The stretch of target covered by this binder is mostly helical. A greasy, aromatic strip along one helix is edged with acidic and polar side chains, a second helix adds a proline and more charge, and a short basic loop links the two. The target is helicase A859L from Clostridium, and the sequence shown may be only one of its domains. The binder is an antibody Fv with two chains, VH and VL, each numbered sequentially from its first residue.

Every structure and binding effect described here is computed; none has been measured.

Target sequence: MNNKNGTVYFILDTTANLVKIGFTRNLKKRFKQLETSNCNLKLIYIIDNCNMDSEWSLHNYFSLDRVKGEWFKYDIPIKEWIKRDKIKKEYFKKAKNVI

Starting design: VH: EVQLVESGGGLVQPGGSLRLSCAASGFTLSSYIMDWVRQAPGKGLEWVADVSPYYGRAIYNQRFKGRFTLSVDRSKNTLYLQMNSLRAEDTAVYYCARPGEGPVPMAYWGQGTLVTVSS VL: DIQMTQSPSSLSASVGDRVTITCKASQDIESFLAWYQQKPGKAPKLLIYSASKLLTGVPSRFSGSGSGTDFTLTISSLQPEDFATYYCQQKFTNQLTFGQGTKVEIK

This is the structural model for those sequences.
Amino acid sequence: MNNKNGTVYFILDTTANLVKIGFTRNLKKRFKQLETSNCNLKLIYIIDNCNMDSEWSLHNYFSLDRVKGEWFKYDIPIKEWIKRDKIKKEYFKKAKNVI
Amino acid sequence: EVQLVESGGGLVQPGGSLRLSCAASGFTLSSYIMDWVRQAPGKGLEWVADVSPYYGRAIYNQRFKGRFTLSVDRSKNTLYLQMNSLRAEDTAVYYCARPGEGPVPMAYWGQGTLVTVSS
Amino acid sequence: DIQMTQSPSSLSASVGDRVTITCKASQDIESFLAWYQQKPGKAPKLLIYSASKLLTGVPSRFSGSGSGTDFTLTISSLQPEDFATYYCQQKFTNQLTFGQGTKVEIK
Repeated sequence: MNNKNGTVYFILDTTANLVKIGFTRNLKKRFKQLETSNCNLKLIYIIDNCNMDSEWSLHNYFSLDRVKGEWFKYDIPIKEWIKRDKIKKEYFKKAKNVI
Repeated sequence: EVQLVESGGGLVQPGGSLRLSCAASGFTLSSYIMDWVRQAPGKGLEWVADVSPYYGRAIYNQRFKGRFTLSVDRSKNTLYLQMNSLRAEDTAVYYCARPGEGPVPMAYWGQGTLVTVSS
Repeated sequence: DIQMTQSPSSLSASVGDRVTITCKASQDIESFLAWYQQKPGKAPKLLIYSASKLLTGVPSRFSGSGSGTDFTLTISSLQPEDFATYYCQQKFTNQLTFGQGTKVEIK
């Protein structure tokens, strides 16, 4: 619960239509580990500058869509959240450049 | 200080309805996933339902067949459990609960309110 | 639904005894397991979350272990205030379930 030097990732299992929301301080290594055991995974979103609190906030936010452990239904709540987060990030970039 | 106070329990006949309240203080109710858990006399704990703080949605224990409905009154910082078509087996103490921070589940509980369903 | 089965249903012990309670899940729940203590007439009290993490303020004589399907709550030296019923609970899915409880009684 310390430095915000990690990454929250959203990984889609395309066969199960489930999204894993996880946390890592080394995304490249983590994704390779996951790919070794499942070839149907697709990295669909990341959030940098996070800590484990960021991950838990998202797990709590999507708790009604939990299917098992850190895997959630890939449905409108997660899809719309990712969409809104992307728009929010672009807004901050544009606002910073204007000012 | 976090406090939860349940109320609205009492004696009701089978087929009747009752609305339980969970009044929250020391925090903003809609910022947390809230749970209802019940316990029949001399029996174990049974999860009833929870409410997502961000969607105003609830998930219910499937065995209740849609007889229970959760709602929130933000102006009163109060969670409600509407129970309909009550049966004798619904006789229990009903608790509301709030999680702790992060991964900490039901860390704060009210004192409970007794619902007795009897003819 | 994930069934949580506790063993034993009840036990008798003396102050100072080491007490072990087990909880078995009907399927792999990783470490998504919590333990609660409940005294008669009182609301449950959370002791342990994530299978082994002790909640702040809970005495260190309580510990939890296990992952997957088999979990254990241990009280290293039973105290008079520890006579209670203990429940495990899984949060691996969005259908939360509790074990049936284990009553710890004074011998």

On the target, the first helix presents W56, N60, Y61, L64 and D65, the second presents P77, and the loop between them carries R66, K68 and G69. In the starting pose, VH covers the helices. S52, R57 and I59 lie against L64, Y54 and Y55 sit on Y61, and R57 forms a salt bridge with D65. VL takes the loop, where F32 and F92 rest on G69. This design is the first reference, and each mutant below is compared with the reference of its moment.

## Mutant 1: F32Y in VL

Predicted consequence of F32Y in VL: preserved binding. Residue 32 sits in CDR-L1, where the F ring lies against the target's G69. The Y ring settles on the same glycine. The replacement adds only a hydroxyl, and that group finds no recorded partner, which probably explains why so little changes. The starting design remains the reference.

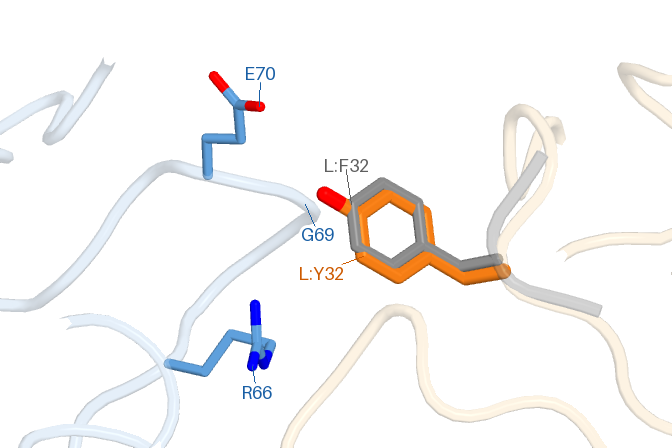
Close-up of F32Y in VL, with the old side chain in gray, the new one in orange and target residues R66, G69 and E70 in blue. Only one of the repeated predictions is pictured each time, with dashes for its possible hydrogen bonds; the text counts only contacts that most of the models share.

## Mutant 2: V104P in VH

Binding is evaluated for V104P in VH, which is predicted to help. Residue 104 is in CDR-H3 and has no lasting contact with the target, either as V or as P. The differences lie around it. VH P103 moves from the target's W56 to D53, VL Y49 now rests on W56, and VL F32 reaches R66. In exchange, VH Y55 leaves Y61 and the backbone of VH G102 gives up its hydrogen bond to N60. The gain may come from this rearrangement, but the contacts do not show how. V104P is carried forward, and the new reference has P104.

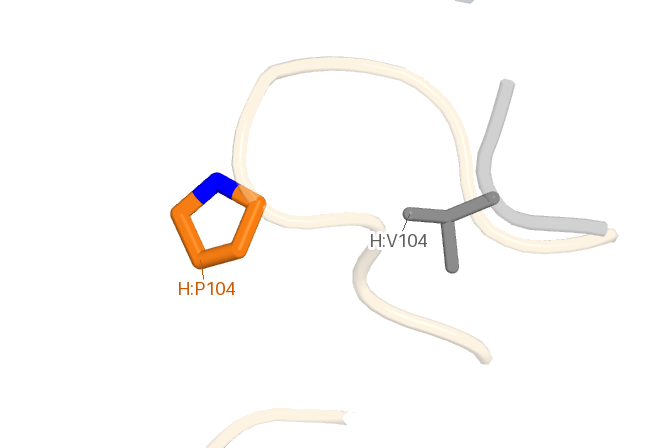
Close-up of V104P in VH, with the old binder laid onto the new pose and no target residue near enough to be drawn.

## Mutant 3: Y55F in VH

Modeling suggests that, upon Y55F in VH, the binder loses affinity for the target. Y55, in CDR-H2, lies against P77 in the reference and hydrogen-bonds to E80, both on the target's second helix. F55 keeps P77 and adds Y61, but the bond to E80 is gone. VL F32 also loses its contact with R66. A likely reason is that F has no hydroxyl with which to satisfy the acidic E80, and extra ring contact does not make up for it. The reference keeps Y55.

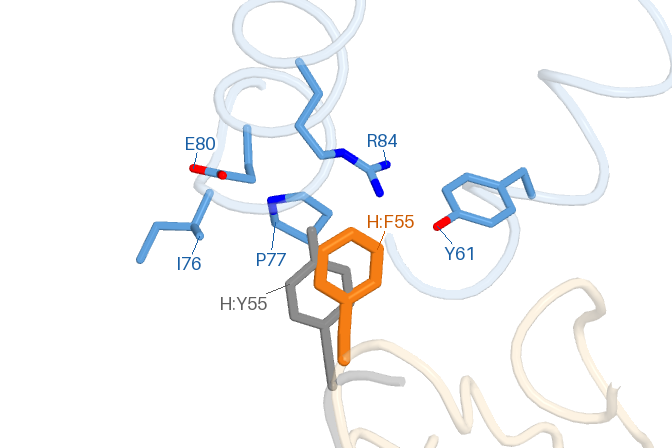
Close-up of Y55F in VH, with target residues Y61, I76, P77, E80 and R84.

## Mutant 4: F92Y in VL

A quick pass on F92Y in VL: the replacement seems binding-neutral in the prediction. F92 belongs to CDR-L3, where its side chain covers K68 and G69 of the target loop and its backbone hydrogen-bonds to the backbone of G69. Y92 keeps all of this. The one recorded loss is elsewhere, where VH P103 no longer touches D53. Since both residues offer an aromatic ring of nearly the same size, the loop probably meets much the same surface. F92 stays in the reference.

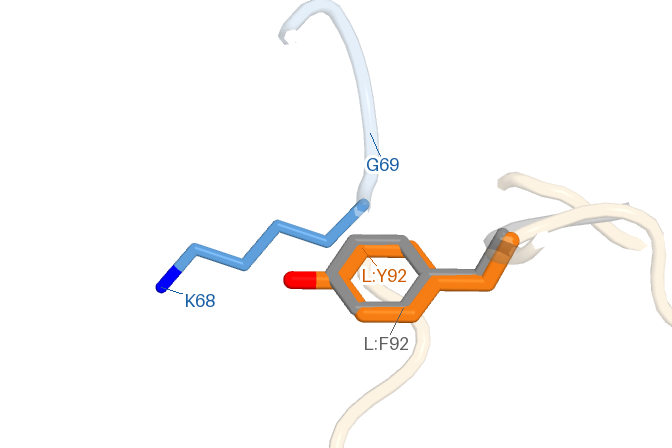
Close-up of F92Y in VL, with target residues K68 and G69.

## Mutant 5: S31H and S52G in VH

Carrying S31H and S52G in VH, the mutant is, in relation to the reference, badly impaired in predicted binding. S31 is in CDR-H1 and grazes the target's Y61; S52 is in CDR-H2 and just meets L64. For the mutant, the modelled placement on the target is too uncertain to read contacts from, so the contacts cannot explain the drop. H31 is bulkier than serine and G52 has no side chain at all, but the pair is tested together and neither change can be blamed alone. Both serines stay.

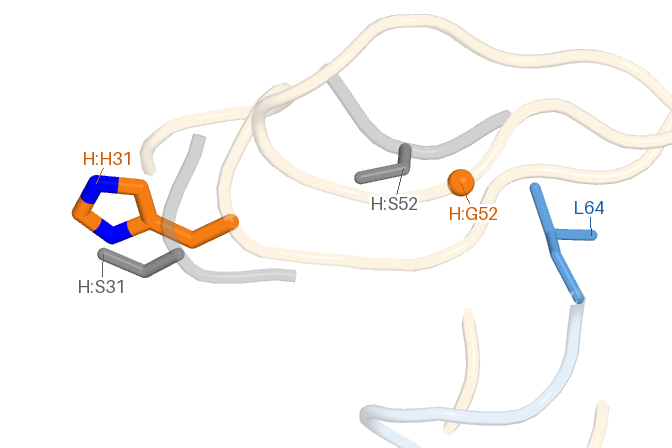
Close-up of S31H and S52G in VH, with target residue L64.

## Mutant 6: S31T in VH

Predicted consequence of S31T in VH: weakened binding. This replacement tests position 31 by itself. T31 keeps the slight touch on the target's Y61 that S31 has, and VH P103 even gains contact with W56. Threonine adds one methyl group and keeps the hydroxyl, so the change is small, and the listed contacts do not account for the loss. S31 is retained.

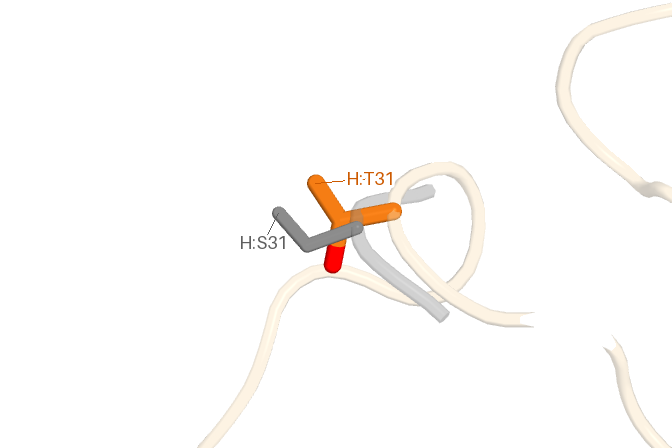
Close-up of S31T in VH, with no target residue near enough to be drawn.

## Mutant 7: I33Q in VH

Binding is evaluated for I33Q in VH, which is predicted to hurt it severely. I33, in CDR-H1, is buried against Y61 and L64, the greasy center of the target's first helix. With Q33 the model no longer settles on a trustworthy placement, so there are no new contacts to compare. The inference is one of polarity: glutamine brings an amide to a spot lined by an aromatic ring and a leucine, where a hydrocarbon side chain fits better. The reference keeps I33.

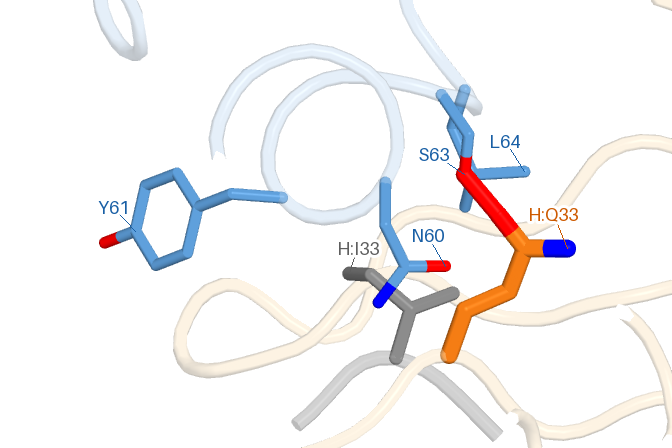
Close-up of I33Q in VH, with target residues N60, Y61, S63 and L64.

## Mutant 8: R57K in VH

Modeling suggests that, upon R57K in VH, the binder loses a great deal of affinity for the target. R57, in CDR-H2, forms a salt bridge with the target's D65 while its side chain lies along L64. The mutant has no dependable pose, so the fate of that salt bridge is unknown. Lysine is also positively charged, so charge alone cannot explain the difference. Arginine's larger, flatter charged group may suit a site that combines an acid with a leucine. R57 remains.

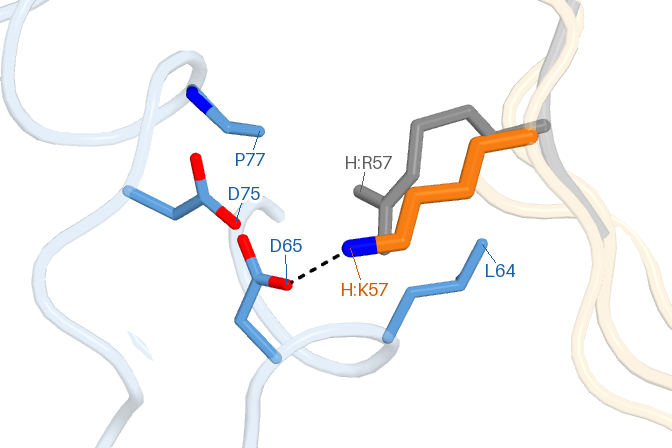
Close-up of R57K in VH, with target residues L64, D65, D75 and P77.

## Mutant 9: S52N in VH

A quick pass on S52N in VH: the replacement seems to help predicted binding. S52 makes only marginal contact with the target's L64. N52, still in the middle of CDR-H2, lightly touches both Y61 and L64, while neighboring R57 gives up its packing against L64. The longer asparagine side chain plausibly reaches a little more of the helix, though such light contacts explain the gain only in part. S52N is adopted, and the reference now has N52 and P104 in VH.

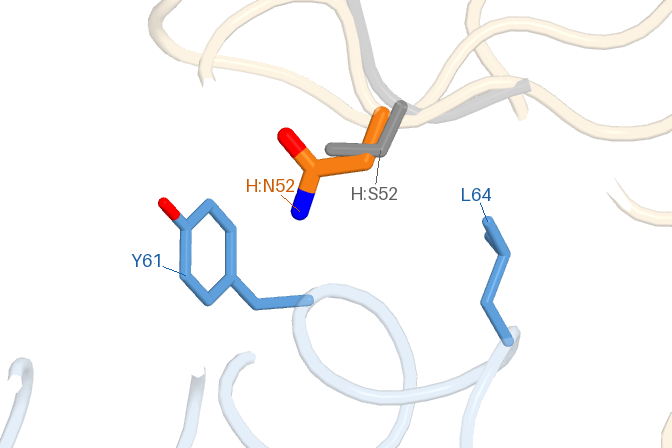
Close-up of S52N in VH, with target residues Y61 and L64.

## Mutant 10: F32Y in VL

Carrying F32Y in VL, the mutant is, in relation to the reference, severely impaired in predicted binding. The same replacement is neutral in the starting design, but the reference now differs at VH 52 and 104. F32 lies on the target's R66 and G69; Y32 touches those two and also W56 and H59, and VL S50 joins it on W56. Meanwhile CDR-H3 loses ground. The G100 backbone drops its hydrogen bond to N60, E101 leaves N60, and P105 leaves D53. The added hydroxyl may favor a pose that costs VH its grip, so more contact for one ring is not a gain overall. F32 stays.

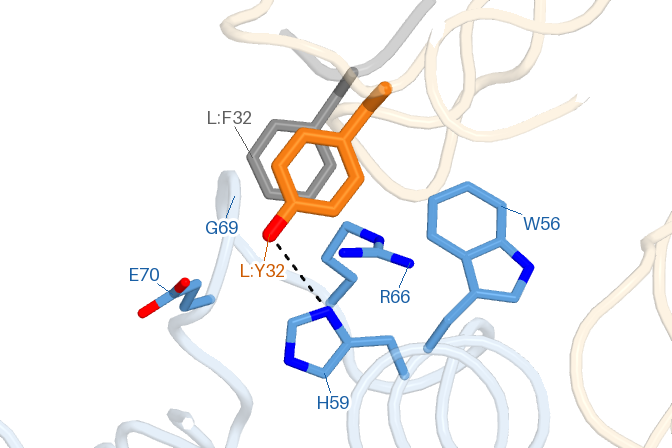
Close-up of F32Y in VL, with target residues W56, H59, R66, G69 and E70.

## Mutant 11: P103I in VH

Predicted consequence of P103I in VH: strongly weakened binding. P103, in CDR-H3, only brushes the target's D53 and S57, and I103 holds no lasting contact at all. Nearby, N52 gains a hydrogen bond to the backbone of Y61 and packing against L64, and P99 comes to rest on N60. Against that, Y55 loses both its hydrogen bond to E80 and its packing there, and the G100 backbone loses N60. Isoleucine's greasy bulk, left without a partner, probably brings no benefit of its own here. P103 is kept.

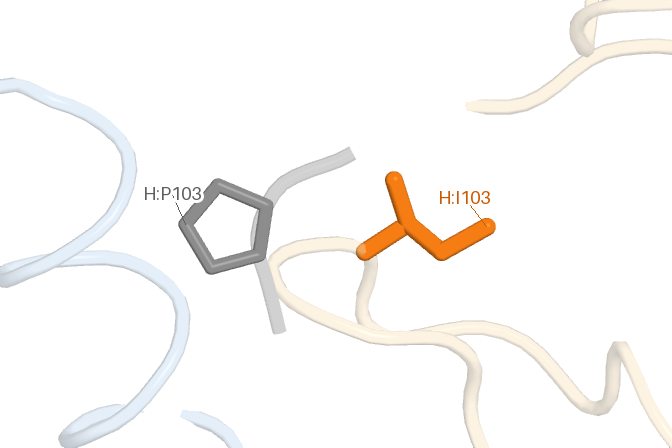
Close-up of P103I in VH, with the old binder laid onto the new pose and no target residue near enough to be drawn.

## Mutant 12: Y55F in VH and F32Y in VL

Binding is evaluated for Y55F in VH together with F32Y in VL, a pair predicted to hurt it severely. In the reference, Y55 lies on I76, P77 and E80 and hydrogen-bonds to E80 and R84. F55 keeps the packing and loses both bonds. Y32 covers R66 and G69 just as F32 does. VH Y54 picks up a hydrogen bond to R84, while contacts from CDR-H3 to N60 and S57 are reshuffled. Losing the polar link to two charged residues probably contributes, but F32Y alone is also strongly unfavorable in this reference, so the blame cannot be divided. Neither change is kept.

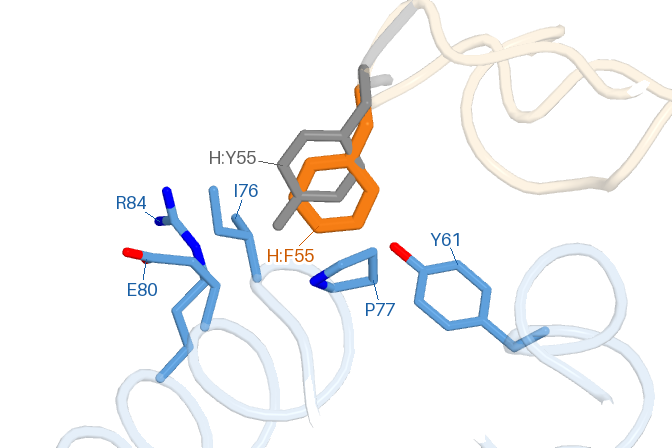
Close-up of Y55F in VH, from the mutant that also carries F32Y in VL, with target residues Y61, I76, P77, E80 and R84.

## Mutant 13: F32S in VL

Modeling suggests that, upon F32S in VL, the binder loses affinity for the target. The F32 ring lies across R66 and G69 of the target loop, whereas S32 only skims G69. The probable reason is size: serine is too small to cover the surface the ring covers. The reference keeps F32.

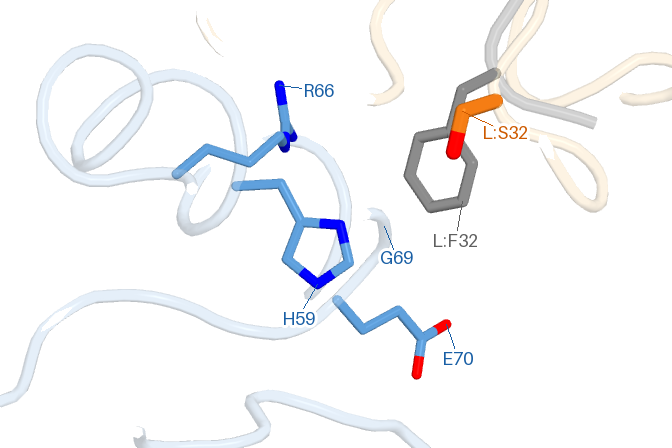
Close-up of F32S in VL, with target residues H59, R66, G69 and E70.

## Mutant 14: N52H in VH

A quick pass on N52H in VH: the replacement seems to hurt predicted binding badly. H52 presses more firmly than N52 on the target's Y61 and L64, and P103 gains W56. But Y55 loses its packing against E80, E101 leaves N60, and the backbone bond to N60 passes from G100 to G102. The bulkier ring may crowd this spot and disturb its neighbors, which would outweigh its own better contact. N52 stays.

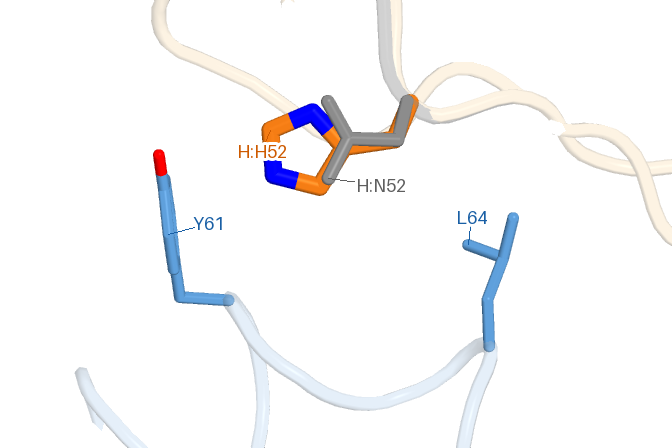
Close-up of N52H in VH, with target residues Y61 and L64.

## Mutant 15: P99K and P103I in VH

Carrying P99K and P103I in VH, the mutant is, in relation to the reference, improved in predicted binding. Both positions are in CDR-H3. P99 scarcely meets the target's W56, while K99 stretches over N60 and S63. P103 skims D53 and S57, while I103 now lies against K4, D53 and S54. N52 also packs against L64, and E101 shifts from N60 to S57. Lysine's long, charged chain plausibly suits the polar N60 and S63. P103I alone is strongly unfavorable in this same reference, so its success here depends on K99 being present; P99K alone is untested. Both are carried forward, giving a reference with N52, K99, I103 and P104 in VH.

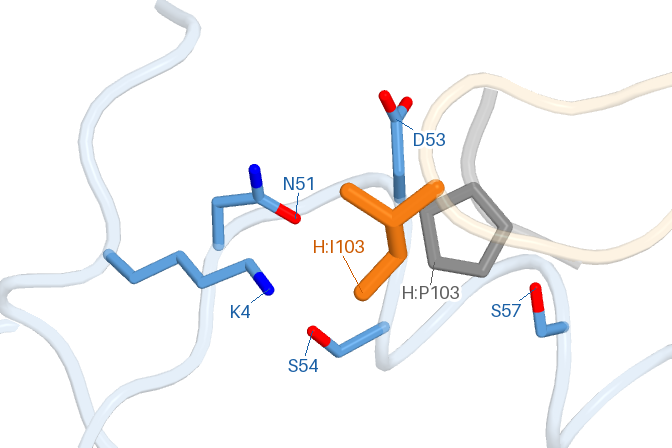
Close-up of P103I in VH, from the mutant that also carries P99K, with target residues K4, N51, D53, S54 and S57.

## Mutant 16: Y49F in VL

Predicted consequence of Y49F in VL: preserved binding. Y49 is a framework residue that rests on the target's W56 and hydrogen-bonds to D53. F49 keeps W56 and loses the bond. The shared aromatic ring probably does most of the work here, with the hydroxyl adding little. Y49 remains in the reference.

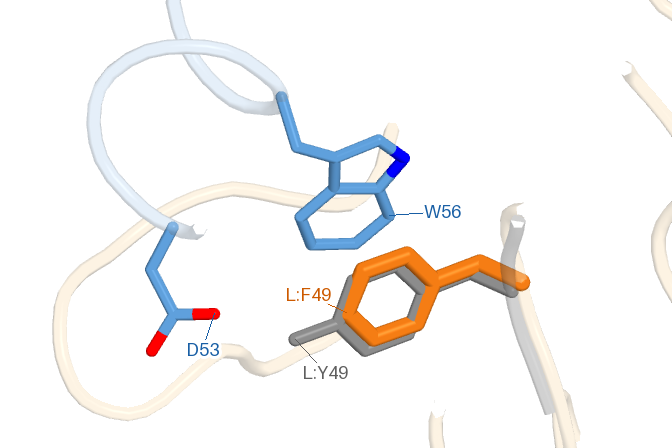
Close-up of Y49F in VL, with target residues D53 and W56.

## Mutant 17: K91L and F92Y in VL

Binding is evaluated for K91L and F92Y in VL, a pair predicted to hurt it severely. Both residues are in CDR-L3, and their direct contacts survive: the residue 91 backbone still bonds to R66, and the residue 92 ring still covers K68 and G69. The recorded losses are in VH, where D50 drops its hydrogen bond to S63 and Y55 loses I76 and its bond to E80. VH R57 also ends up near K73, a like charge. F92Y alone is neutral in an earlier reference, which casts suspicion on K91L without proving it, and the contacts do not show how a VL change would cause these losses. K91 and F92 stay.

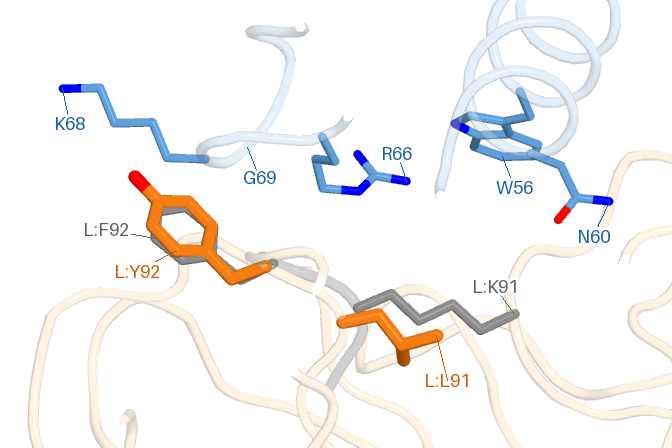
Close-up of K91L and F92Y in VL, with target residues W56, N60, R66, K68 and G69.

## Mutant 18: I33F and D50L in VH

Modeling suggests that, upon I33F and D50L in VH, the binder loses a great deal of affinity for the target. In the reference, I33 is packed against Y61 and L64, and D50, in CDR-H2, hydrogen-bonds to S63 while touching L64. The mutant's pose is too uncertain to compare contacts. Leucine cannot replace the polar link to S63, and phenylalanine is larger than the isoleucine it displaces; either could matter, and the pair does not separate them. I33 and D50 are retained.

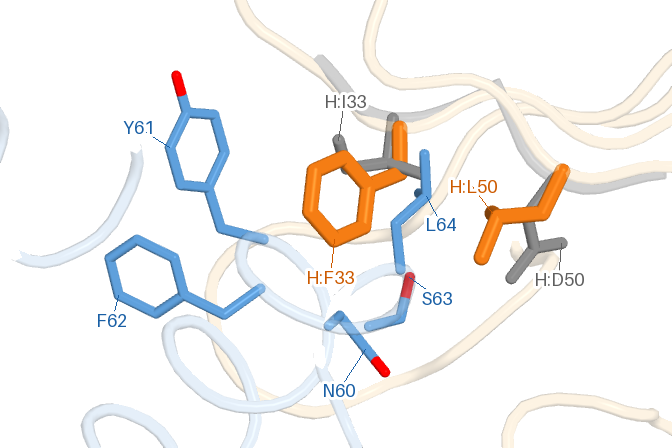
Close-up of I33F and D50L in VH, with the mutant laid onto the earlier design's pose and target residues N60, Y61, F62, S63 and L64.

## The final reference

The best design overall is the reference from mutant 15. It differs from the start by S52N, P99K, P103I and V104P, all in VH, and its predicted binding is far better than that of the starting design.

Final design: VH: EVQLVESGGGLVQPGGSLRLSCAASGFTLSSYIMDWVRQAPGKGLEWVADVNPYYGRAIYNQRFKGRFTLSVDRSKNTLYLQMNSLRAEDTAVYYCARKGEGIPPMAYWGQGTLVTVSS VL: DIQMTQSPSSLSASVGDRVTITCKASQDIESFLAWYQQKPGKAPKLLIYSASKLLTGVPSRFSGSGSGTDFTLTISSLQPEDFATYYCQQKFTNQLTFGQGTKVEIK

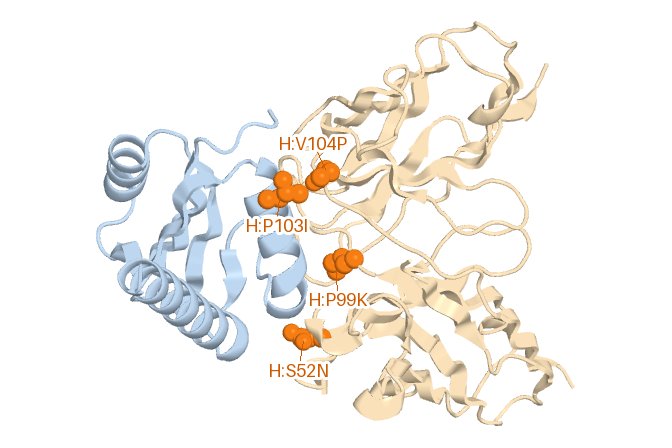
The whole final complex, with the target in pale blue, the binder in pale orange and the side chains that differ from the start as orange spheres.

## What the target's surface asks for

The predictions favor a greasy, well-fitted center over the target's Y61 and L64. I33 in VH supplies it, and polar Q is strongly disfavored there; F fails too, but only alongside D50L. Next to it, VH position 52 favors N over S, and bulkier H is poor. G at that position is seen only with S31H. At VH 31, the small S is preferred to T.

Around that center, the predictions favor polar and charged side chains that match their partners. R57 in VH pairs with D65, and K is not an adequate substitute. Y55 in VH should keep its hydroxyl, which reaches E80; F is unfavorable alone and in combination. D50 in VH bonds to S63 and is worth keeping, although its only test is a joint one.

In CDR-H3, P104 is favored over V for reasons the contacts leave open. K99 and I103 are best treated as a unit: I103 without K99 is strongly disfavored, and K99 has not been tried alone.

On the VL side, the loop at R66, K68 and G69 calls for flat aromatic rings. F is the safest choice at position 32, since S is too small and Y ranges from neutral to strongly unfavorable as the rest of the binder changes. Position 92 accepts F or Y, and position 49 accepts Y or F against W56. K91 is best left alone, with the doubt that L is tried there only together with F92Y.

The predictions also advise against judging a replacement by its own contacts alone. H52 in VH and Y32 in VL both touch more of the target, yet both come with lost contacts elsewhere and much weaker predicted binding.